# Side-chain replacements in a minibinder against a DUF2384 protein

The target is a DUF2384 domain-containing protein from Photobacterium.

Target sequence: MINTAVNDVAFNGDAPLPENIFNNDKVYYQTVVKGLSGKVIKWAVSAMPKQKEVIVKALGTTSGNLSRLYSKTALDKHQTEEILDVLKLYVEVCDVFGSTKKADLWLSISVPALQGEKPIDLMDTFIGRKMVRETVNKIRFGEFS

Starting binder sequence: MSEILRELERELRRALEEHGGSTEAFRAAFIQFLKNLSYEDFAKKYNPLQELAEEVLREYRRQ

Predicted structure:
Amino acid sequence: MINTAVNDVAFNGDAPLPENIFNNDKVYYQTVVKGLSGKVIKWAVSAMPKQKEVIVKALGTTSGNLSRLYSKTALDKHQTEEILDVLKLYVEVCDVFGSTKKADLWLSISVPALQGEKPIDLMDTFIGRKMVRETVNKIRFGEFS
Amino acid sequence: MSEILRELERELRRALEEHGGSTEAFRAAFIQFLKNLSYEDFAKKYNPLQELAEEVLREYRRQ
């Protein structure tokens, strides 16, 4: 076993997730099949306090009903995929900007590369998160090239 | 143009020159610059900084 916890900017390696989940497709797939504990949702709300509405919308629920998921032994595959993709994107954005404060700000401003949309308004669906991810990681370089 | 914008331009041109116009080196320099900014400057200037970076790369590629 490699003795390196992921010391990402967003969570400092403290996420209650399988080790290397965002760098290993097999671990990611197995986690989706098993389903995450609803405790991960409770943790995520605390860990990303500015992103609660993203979590609510991505899970297709309401603020009032979100806490009902906290006690689930295992979320279903769709819920697990949605929350994992939100968490992965947040890690990626935080790593690019070097702090959660800068990441949270960037997610909340109008960004010209997204035709003036705010990234946070696009993060409720997989395709919207892909657009944000491409803007942060790949489309900015494509615009330069 | 503010001093922060001028500083970014210098860092980005240096990165391009030192690494043969590498897009990867250019992105790394831009990201490192953004990481080193105070929160206040980031909040006020992110969009102008992004626009400047795009223009610097575009000008370099035209030459």

All structures and outcomes described here are computational predictions, and none has been measured.

## 1. Arg27Val and Tyr39Asp

In the starting binder, Arg27 on helix 2 rests against target Phe141, and Tyr39 on helix 3 lies against target Lys101, Lys102 and Leu105.

The variant ranks far higher and becomes the parent sequence, on which further replacements are made. Val27 meets target Arg140, while Asp39 keeps the Lys101 and Leu105 contacts and forms a salt bridge with Lys102. A negative charge plausibly suits these lysines, although either replacement could account for the gain.

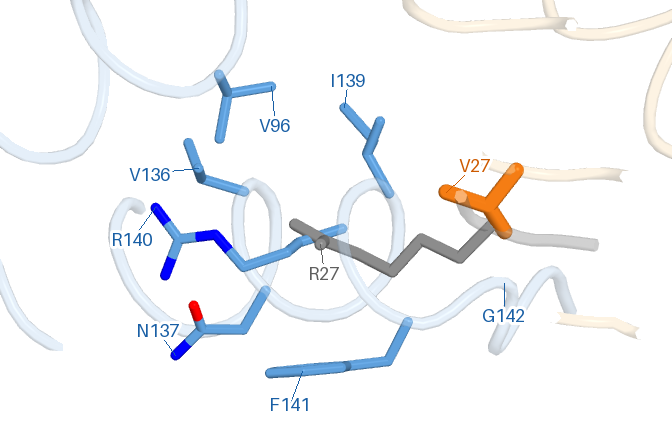
Arg27Val near target Arg140 and Phe141, with the old side chain gray, the new one orange and target residues blue. Each close-up shows one of several predicted models, with close polar atoms joined by dashes; the text goes by what most predictions agree on, which may be fewer bonds.

## 2. Val27Tyr and Lys35Tyr

On helix 2, Val27 touches target Arg140, while Lys35 contacts target Phe97 and Gly98 and makes a backbone hydrogen bond to Lys102.

This pair ranks far lower and is dropped. Tyr27 adds target Ile139, and Tyr35 loses Phe97. A bulky ring may fit poorly at either site, but such modest contact changes do not explain the size of the fall.

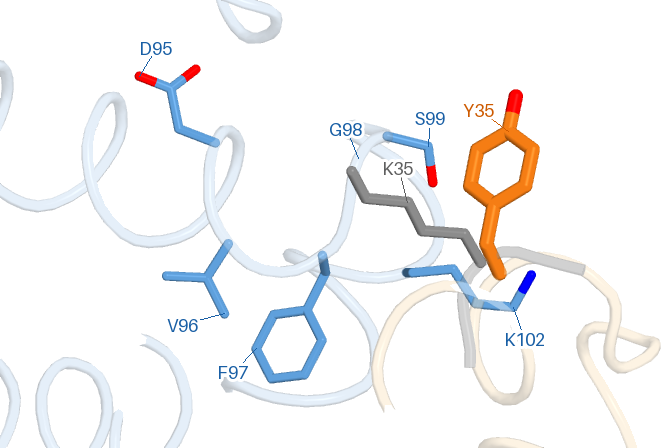
Lys35Tyr beside target Phe97, Gly98 and Lys102.

## 3. Ile31Val and Asp39Glu

Ile31, on helix 2, sits against target Val96. Asp39 pairs with target Lys102 and touches Lys101 and Leu105.

The result ranks lower, so the parent sequence stands. Val31 only grazes target Val96 and Ile139, and Glu39 retains just Lys101. Looser packing by the shorter valine may be responsible, though its effect cannot be separated here from that of the longer acid.

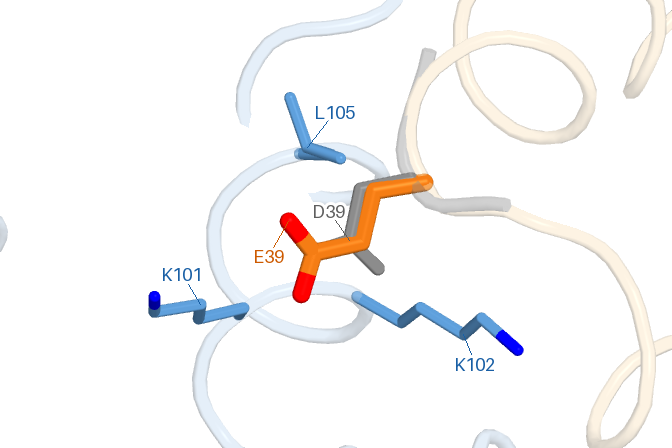
Asp39Glu with target Lys101, Lys102 and Leu105.

## 4. Val27Ala and Lys35Gly

Both replacements trim helix 2, where Val27 meets target Arg140 and Lys35 meets target Phe97, Gly98 and Lys102.

The ranking hardly moves, and neither is kept. Gly35 merely brushes Lys102, and Ala27 turns to target Phe141. Binder Ile31 gains target Ile139 and Arg140, and binder Tyr46 hydrogen-bonds to target Trp106. These gains may offset the losses, or the lysine side chain may contribute little.

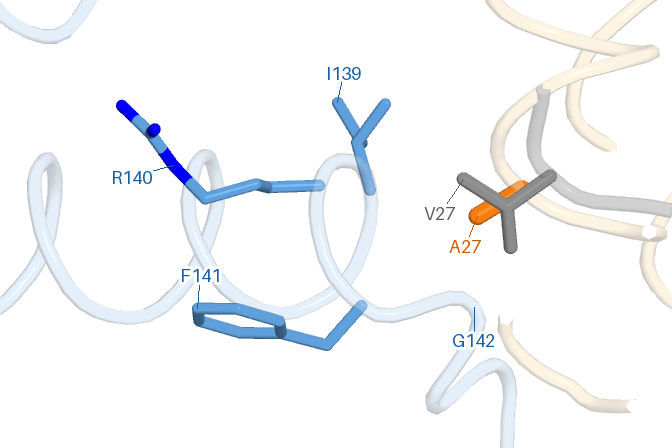
Val27Ala near target Ile139, Arg140 and Phe141.

## 5. Lys35Arg and Tyr46Phe

Lys35 lies along target Phe97 and Gly98, with a backbone hydrogen bond to Lys102. Tyr46, on helix 3, sits among target Phe97, Trp106 and Ile109.

The variant ranks higher and is the new parent sequence. Arg35 keeps the lysine's contacts and adds hydrogen bonds to the backbone of target Asp95 and Val96. Phe46 additionally reaches target Ile139, as does binder Gln50. Arginine's branched tip probably suits exposed carbonyls, and a ring without a hydroxyl may suit the nonpolar patch, but neither effect is isolated.

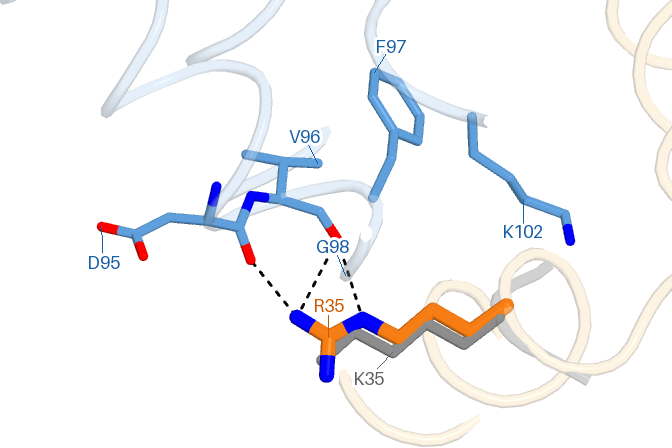
Lys35Arg beside target Asp95, Val96, Phe97 and Gly98.

## 6. Gln50Tyr and Leu52Val

Both sites are on helix 3. Gln50 touches target Ile139, whereas Leu52 has no lasting contact with the target.

With the variant ranking about the same, the parent sequence is retained. Tyr50 spans target Ile139 and Phe144, and Val52 stays out of the interface. The extra aromatic contact appears to add little.

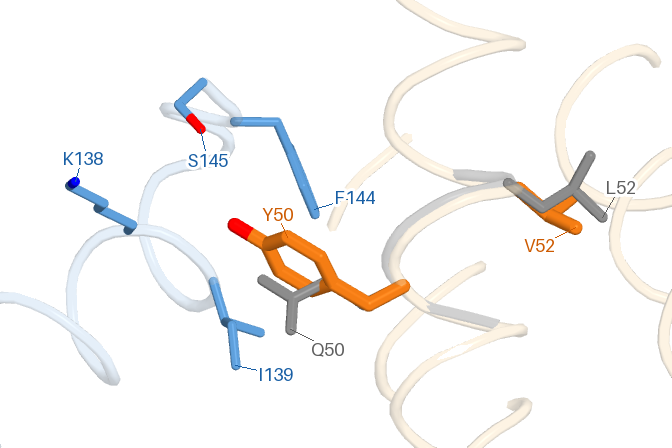
Gln50Tyr and Leu52Val, with target Ile139 and Phe144.

## 7. Phe42Pro and Phe46Ile

These helix 3 rings share target Phe97 and Trp106. Phe42 also contacts target Lys102 and Leu105, and Phe46 reaches target Ile109 and Ile139.

The variant ranks far lower and is discarded. It cannot be placed reliably on the target, so its contacts are unknown. Proline probably distorts the helix, and removing both rings would strip away much of the nonpolar binding surface.

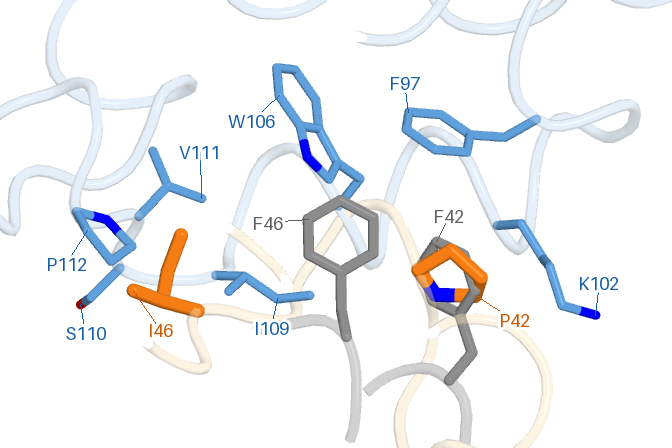
Phe42Pro and Phe46Ile, overlaid on the parent's pose, near target Phe97, Trp106 and Ile109.

## 8. Val27Ala and Glu54Gln

Val27 contacts target Arg140, and Glu54, on helix 3, leans on target Phe144.

No appreciable change in rank follows, and the parent sequence stays. Gln54 still meets Phe144, suggesting that this contact needs no charge. Ala27 moves to target Phe141 and binder Ile31 gains target Ile139 and Arg140, while binder Gln50 and Leu57 lose their contacts, perhaps an even trade.

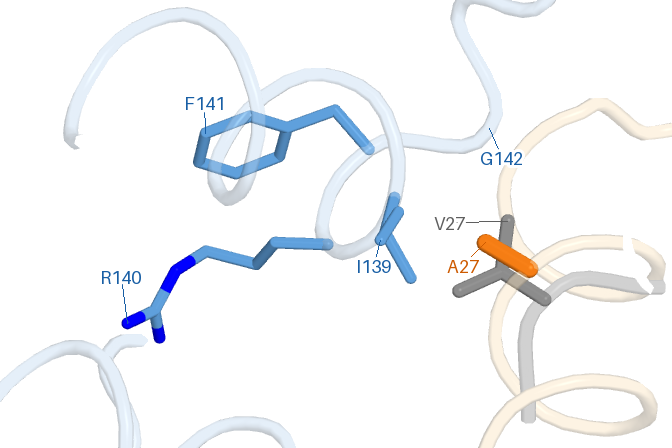
Val27Ala alongside target Arg140, Phe141 and Gly142.

## 9. Ala43Phe and Gln50Ile

On helix 3, Ala43 only skims target Leu105 and Ile109, and Gln50 rests on target Ile139.

This variant ranks about level with the parent sequence and is not adopted. Phe43 covers target Leu105, Ser108 and Ile109, and Ile50 keeps Ile139. However, binder Val27, Phe30 and Leu57 lose target Arg140, Ile139 and Phe144, respectively, which may cancel the added packing.

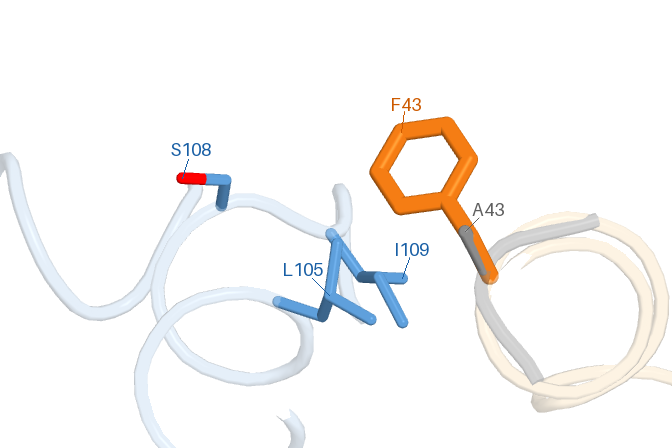
Ala43Phe with target Leu105, Ser108 and Ile109.

## 10. Ile31Phe and Leu57Phe

Ile31 on helix 2 touches target Val96, and Leu57 on helix 3 touches target Phe144.

Together the replacements rank far lower and are rejected. Phe57 keeps Phe144, and Phe31 spreads across target Val96, Phe97, Ile139 and Arg140. Meanwhile, binder Arg35 loses its hydrogen bond to target Asp95 and its contact with Phe97, and binder Val27 leaves Arg140. The ring at position 31 may crowd its neighbours, though Phe57 could share the blame.

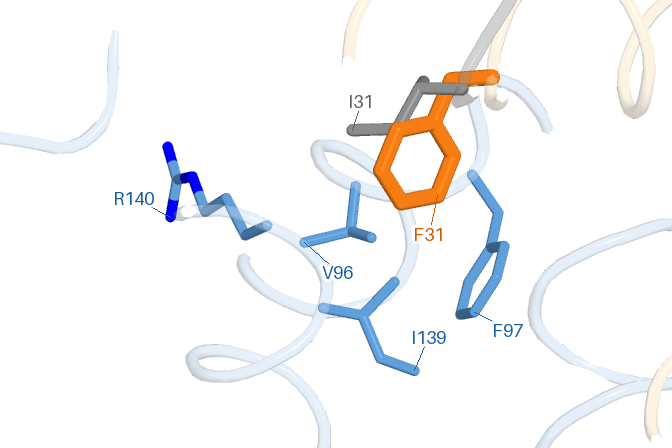
Ile31Phe among target Val96, Phe97, Ile139 and Arg140.

## 11. Val27Glu and Phe42Tyr

Val27 lies against target Arg140, and Phe42 sits among target Phe97, Lys102, Leu105 and Trp106.

The parent sequence is kept, as the variant ranks far lower. The binder shifts on the target, with Glu27 hydrogen-bonding to Trp106 and touching target Val111 and Ala113. Tyr42 bonds to the Lys102 backbone but loses Phe97 and Trp106, and binder Phe26, Phe30 and Ile31 give up earlier contacts. Polar groups at these formerly nonpolar sites probably disfavor the original arrangement.

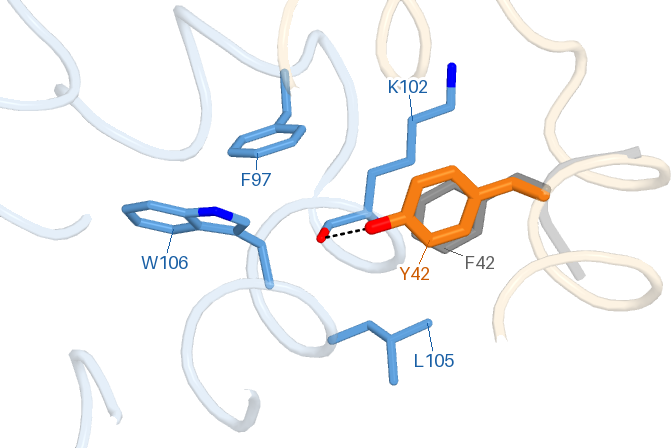
Phe42Tyr, with the old binder overlaid on the new pose, near target Phe97, Lys102, Leu105 and Trp106.

## 12. Leu34Val and Arg58Glu

Leu34 on helix 2 makes only glancing contact with target Phe97 and Lys102, as does Arg58 on helix 3 with target Phe144.

The rank is essentially unchanged, and neither replacement is carried forward. Val34 just brushes Lys102, and Glu58 has no persistent target partner. Both positions seem too peripheral for these changes to matter.

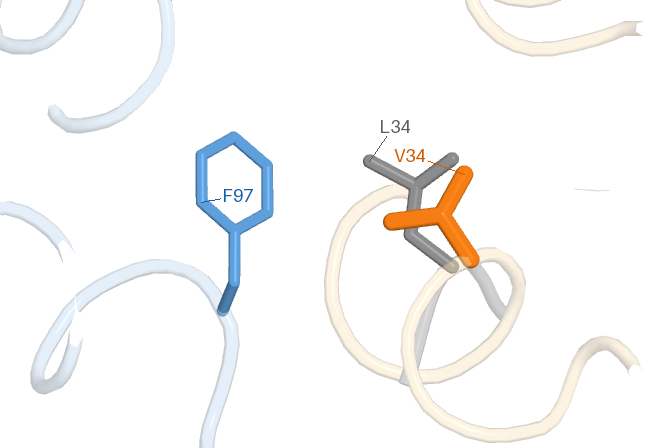
Leu34Val near target Phe97.

## 13. Val27Ala and Glu54Lys

This variant shortens Val27, which touches target Arg140, and reverses the charge of Glu54, which touches target Phe144.

It ranks on a par with the parent sequence, which remains in place. Ala27 again contacts target Phe141, and Lys54 lies against Phe144. Since glutamate, glutamine and lysine all make this contact, it probably depends on their shared hydrocarbon stem.

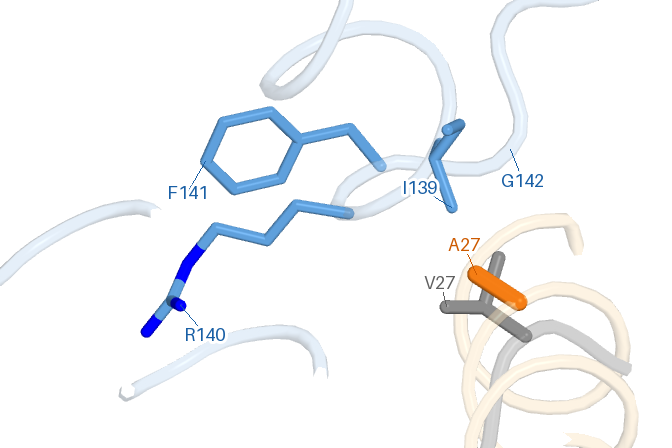
Val27Ala beside target residues Ile139 to Gly142.

## 14. Val27Ala and Asp39Glu

Val27 rests on target Arg140. Asp39 contacts target Lys101 and Leu105 and forms the salt bridge with Lys102.

The variant ranks neither clearly higher nor lower and is set aside. Glu39 keeps Lys101 and Leu105 but loses the salt bridge, while Ala27 meets target Phe141 and binder Ile31 gains target Ile139 and Arg140. The bridge thus seems dispensable here. This points toward Ile31Val as the liability in variant 3, unless Ala27 compensates for Glu39.

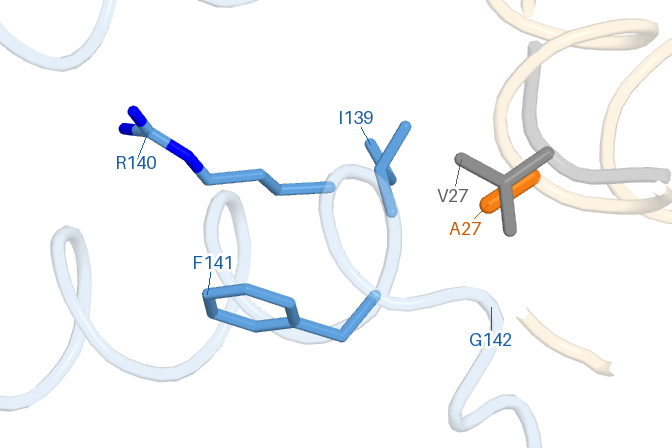
Val27Ala with target Ile139, Arg140, Phe141 and Gly142.

## 15. Val27Ala and Pro48Ala

Val27 contacts target Arg140, while Pro48 on helix 3 does not consistently touch the target.

The outcome is a near tie, leaving the parent sequence as it is. Ala48 stays clear of the interface, and Ala27 switches to target Phe141, with the same surrounding gains and losses as in variant 8. Alanine generally suits helices better than proline, but no benefit is evident here.

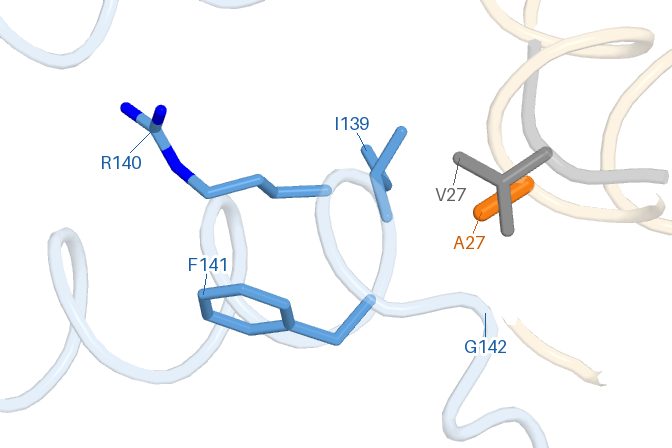
Val27Ala next to target Arg140 and Phe141.

## 16. Arg35Lys and Phe46Pro

Arg35 hydrogen-bonds to the backbone of target Asp95 and Val96 and also contacts Phe97, Gly98 and Lys102. Phe46 lies among target Phe97, Trp106, Ile109 and Ile139.

This combination ranks far lower and is abandoned. No dependable bound arrangement emerges. Earlier designs accommodate Lys35, so the likelier cause is Pro46, which removes a ring and could break helix 3.

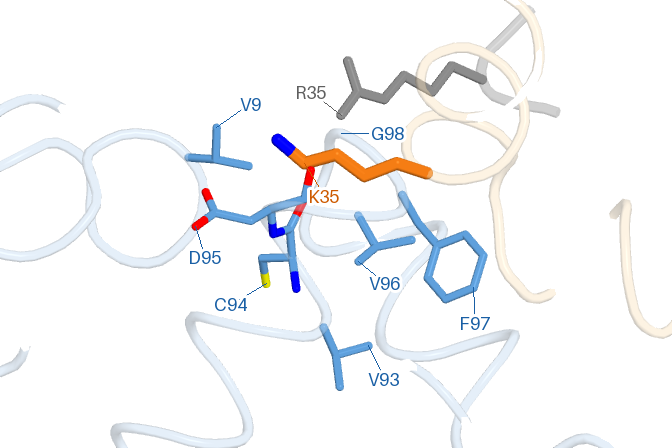
Arg35Lys, overlaid on the parent's pose, near target Asp95, Val96, Phe97 and Gly98.

## 17. Leu34Met and Phe42Tyr

Leu34 lightly brushes target Phe97 and Lys102. Phe42 sits against both of them and against target Leu105 and Trp106.

The variant ranks lower and is not kept. Met34 only grazes Lys102, while Tyr42 retains the ring's contacts and adds a hydrogen bond to the Lys102 backbone. The contacts alone do not explain the decline. Burying the hydroxyl may cost more than its bond returns, which would also fit variant 11, although neither variant isolates Tyr42.

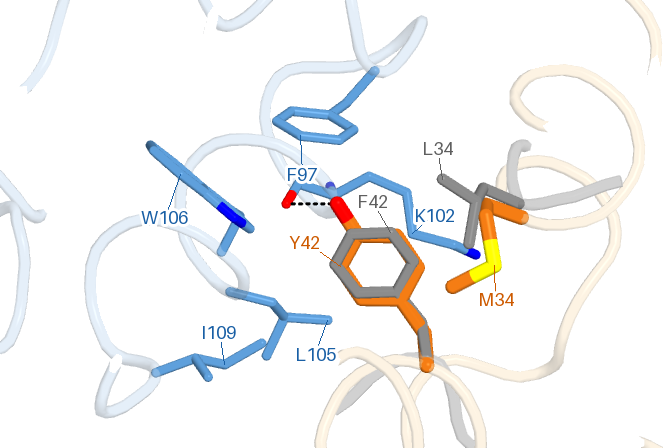
Phe42Tyr and Leu34Met with target Phe97, Lys102, Leu105 and Trp106.

## Final design and target preferences

The best design is variant 5, which carries Arg27Val, Lys35Arg, Tyr39Asp and Tyr46Phe. It ranks far higher than the starting binder, and its interface is predicted with confidence.

Final binder sequence: MSEILRELERELRRALEEHGGSTEAFVAAFIQFLRNLSDEDFAKKFNPLQELAEEVLREYRRQ

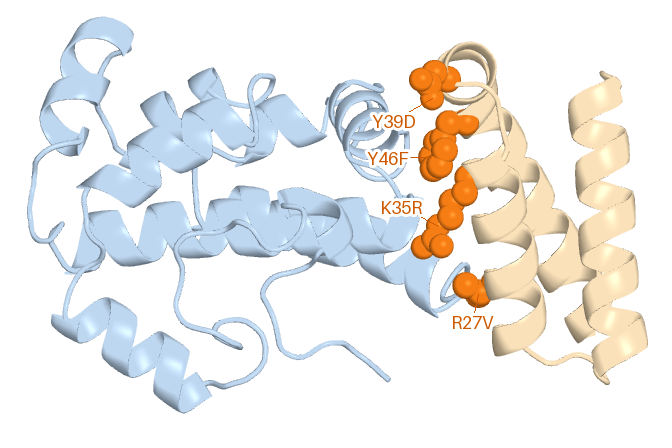
The final complex, with the target pale blue, the binder pale orange and side chains that differ from the start as orange spheres.

The predictions favor an intact helix 3 that presents phenylalanines at binder positions 42 and 46 to the target's nonpolar patch of Phe97, Leu105, Trp106, Ile109 and Ile139. Around this core, they favor an acidic residue at 39 beside target Lys101 and Lys102, arginine at 35 facing the backbone of target Asp95 and Val96, isoleucine at 31 against Val96, and valine or alanine at 27 near target Arg140 and Phe141. Because all replacements come in pairs, each preference is an inference.

The modelled interface also includes binder residues that are never varied: Phe26 and Phe30 against target Phe144, and Leu37 and Asn47 hydrogen-bonding to target Lys102 and Ser110, respectively. Binder positions 43, 48, 50, 52, 54 and 58 accept the replacements tried without clear gain, as does position 34 with valine.

The predictions disfavor variants with proline at 42 or 46, tyrosine at 42, valine or phenylalanine at 31, glutamate at 27, or tyrosines at both 27 and 35. Added contact alone does not improve predicted binding, and the target appears to prefer side chains that fit without displacing their neighbours.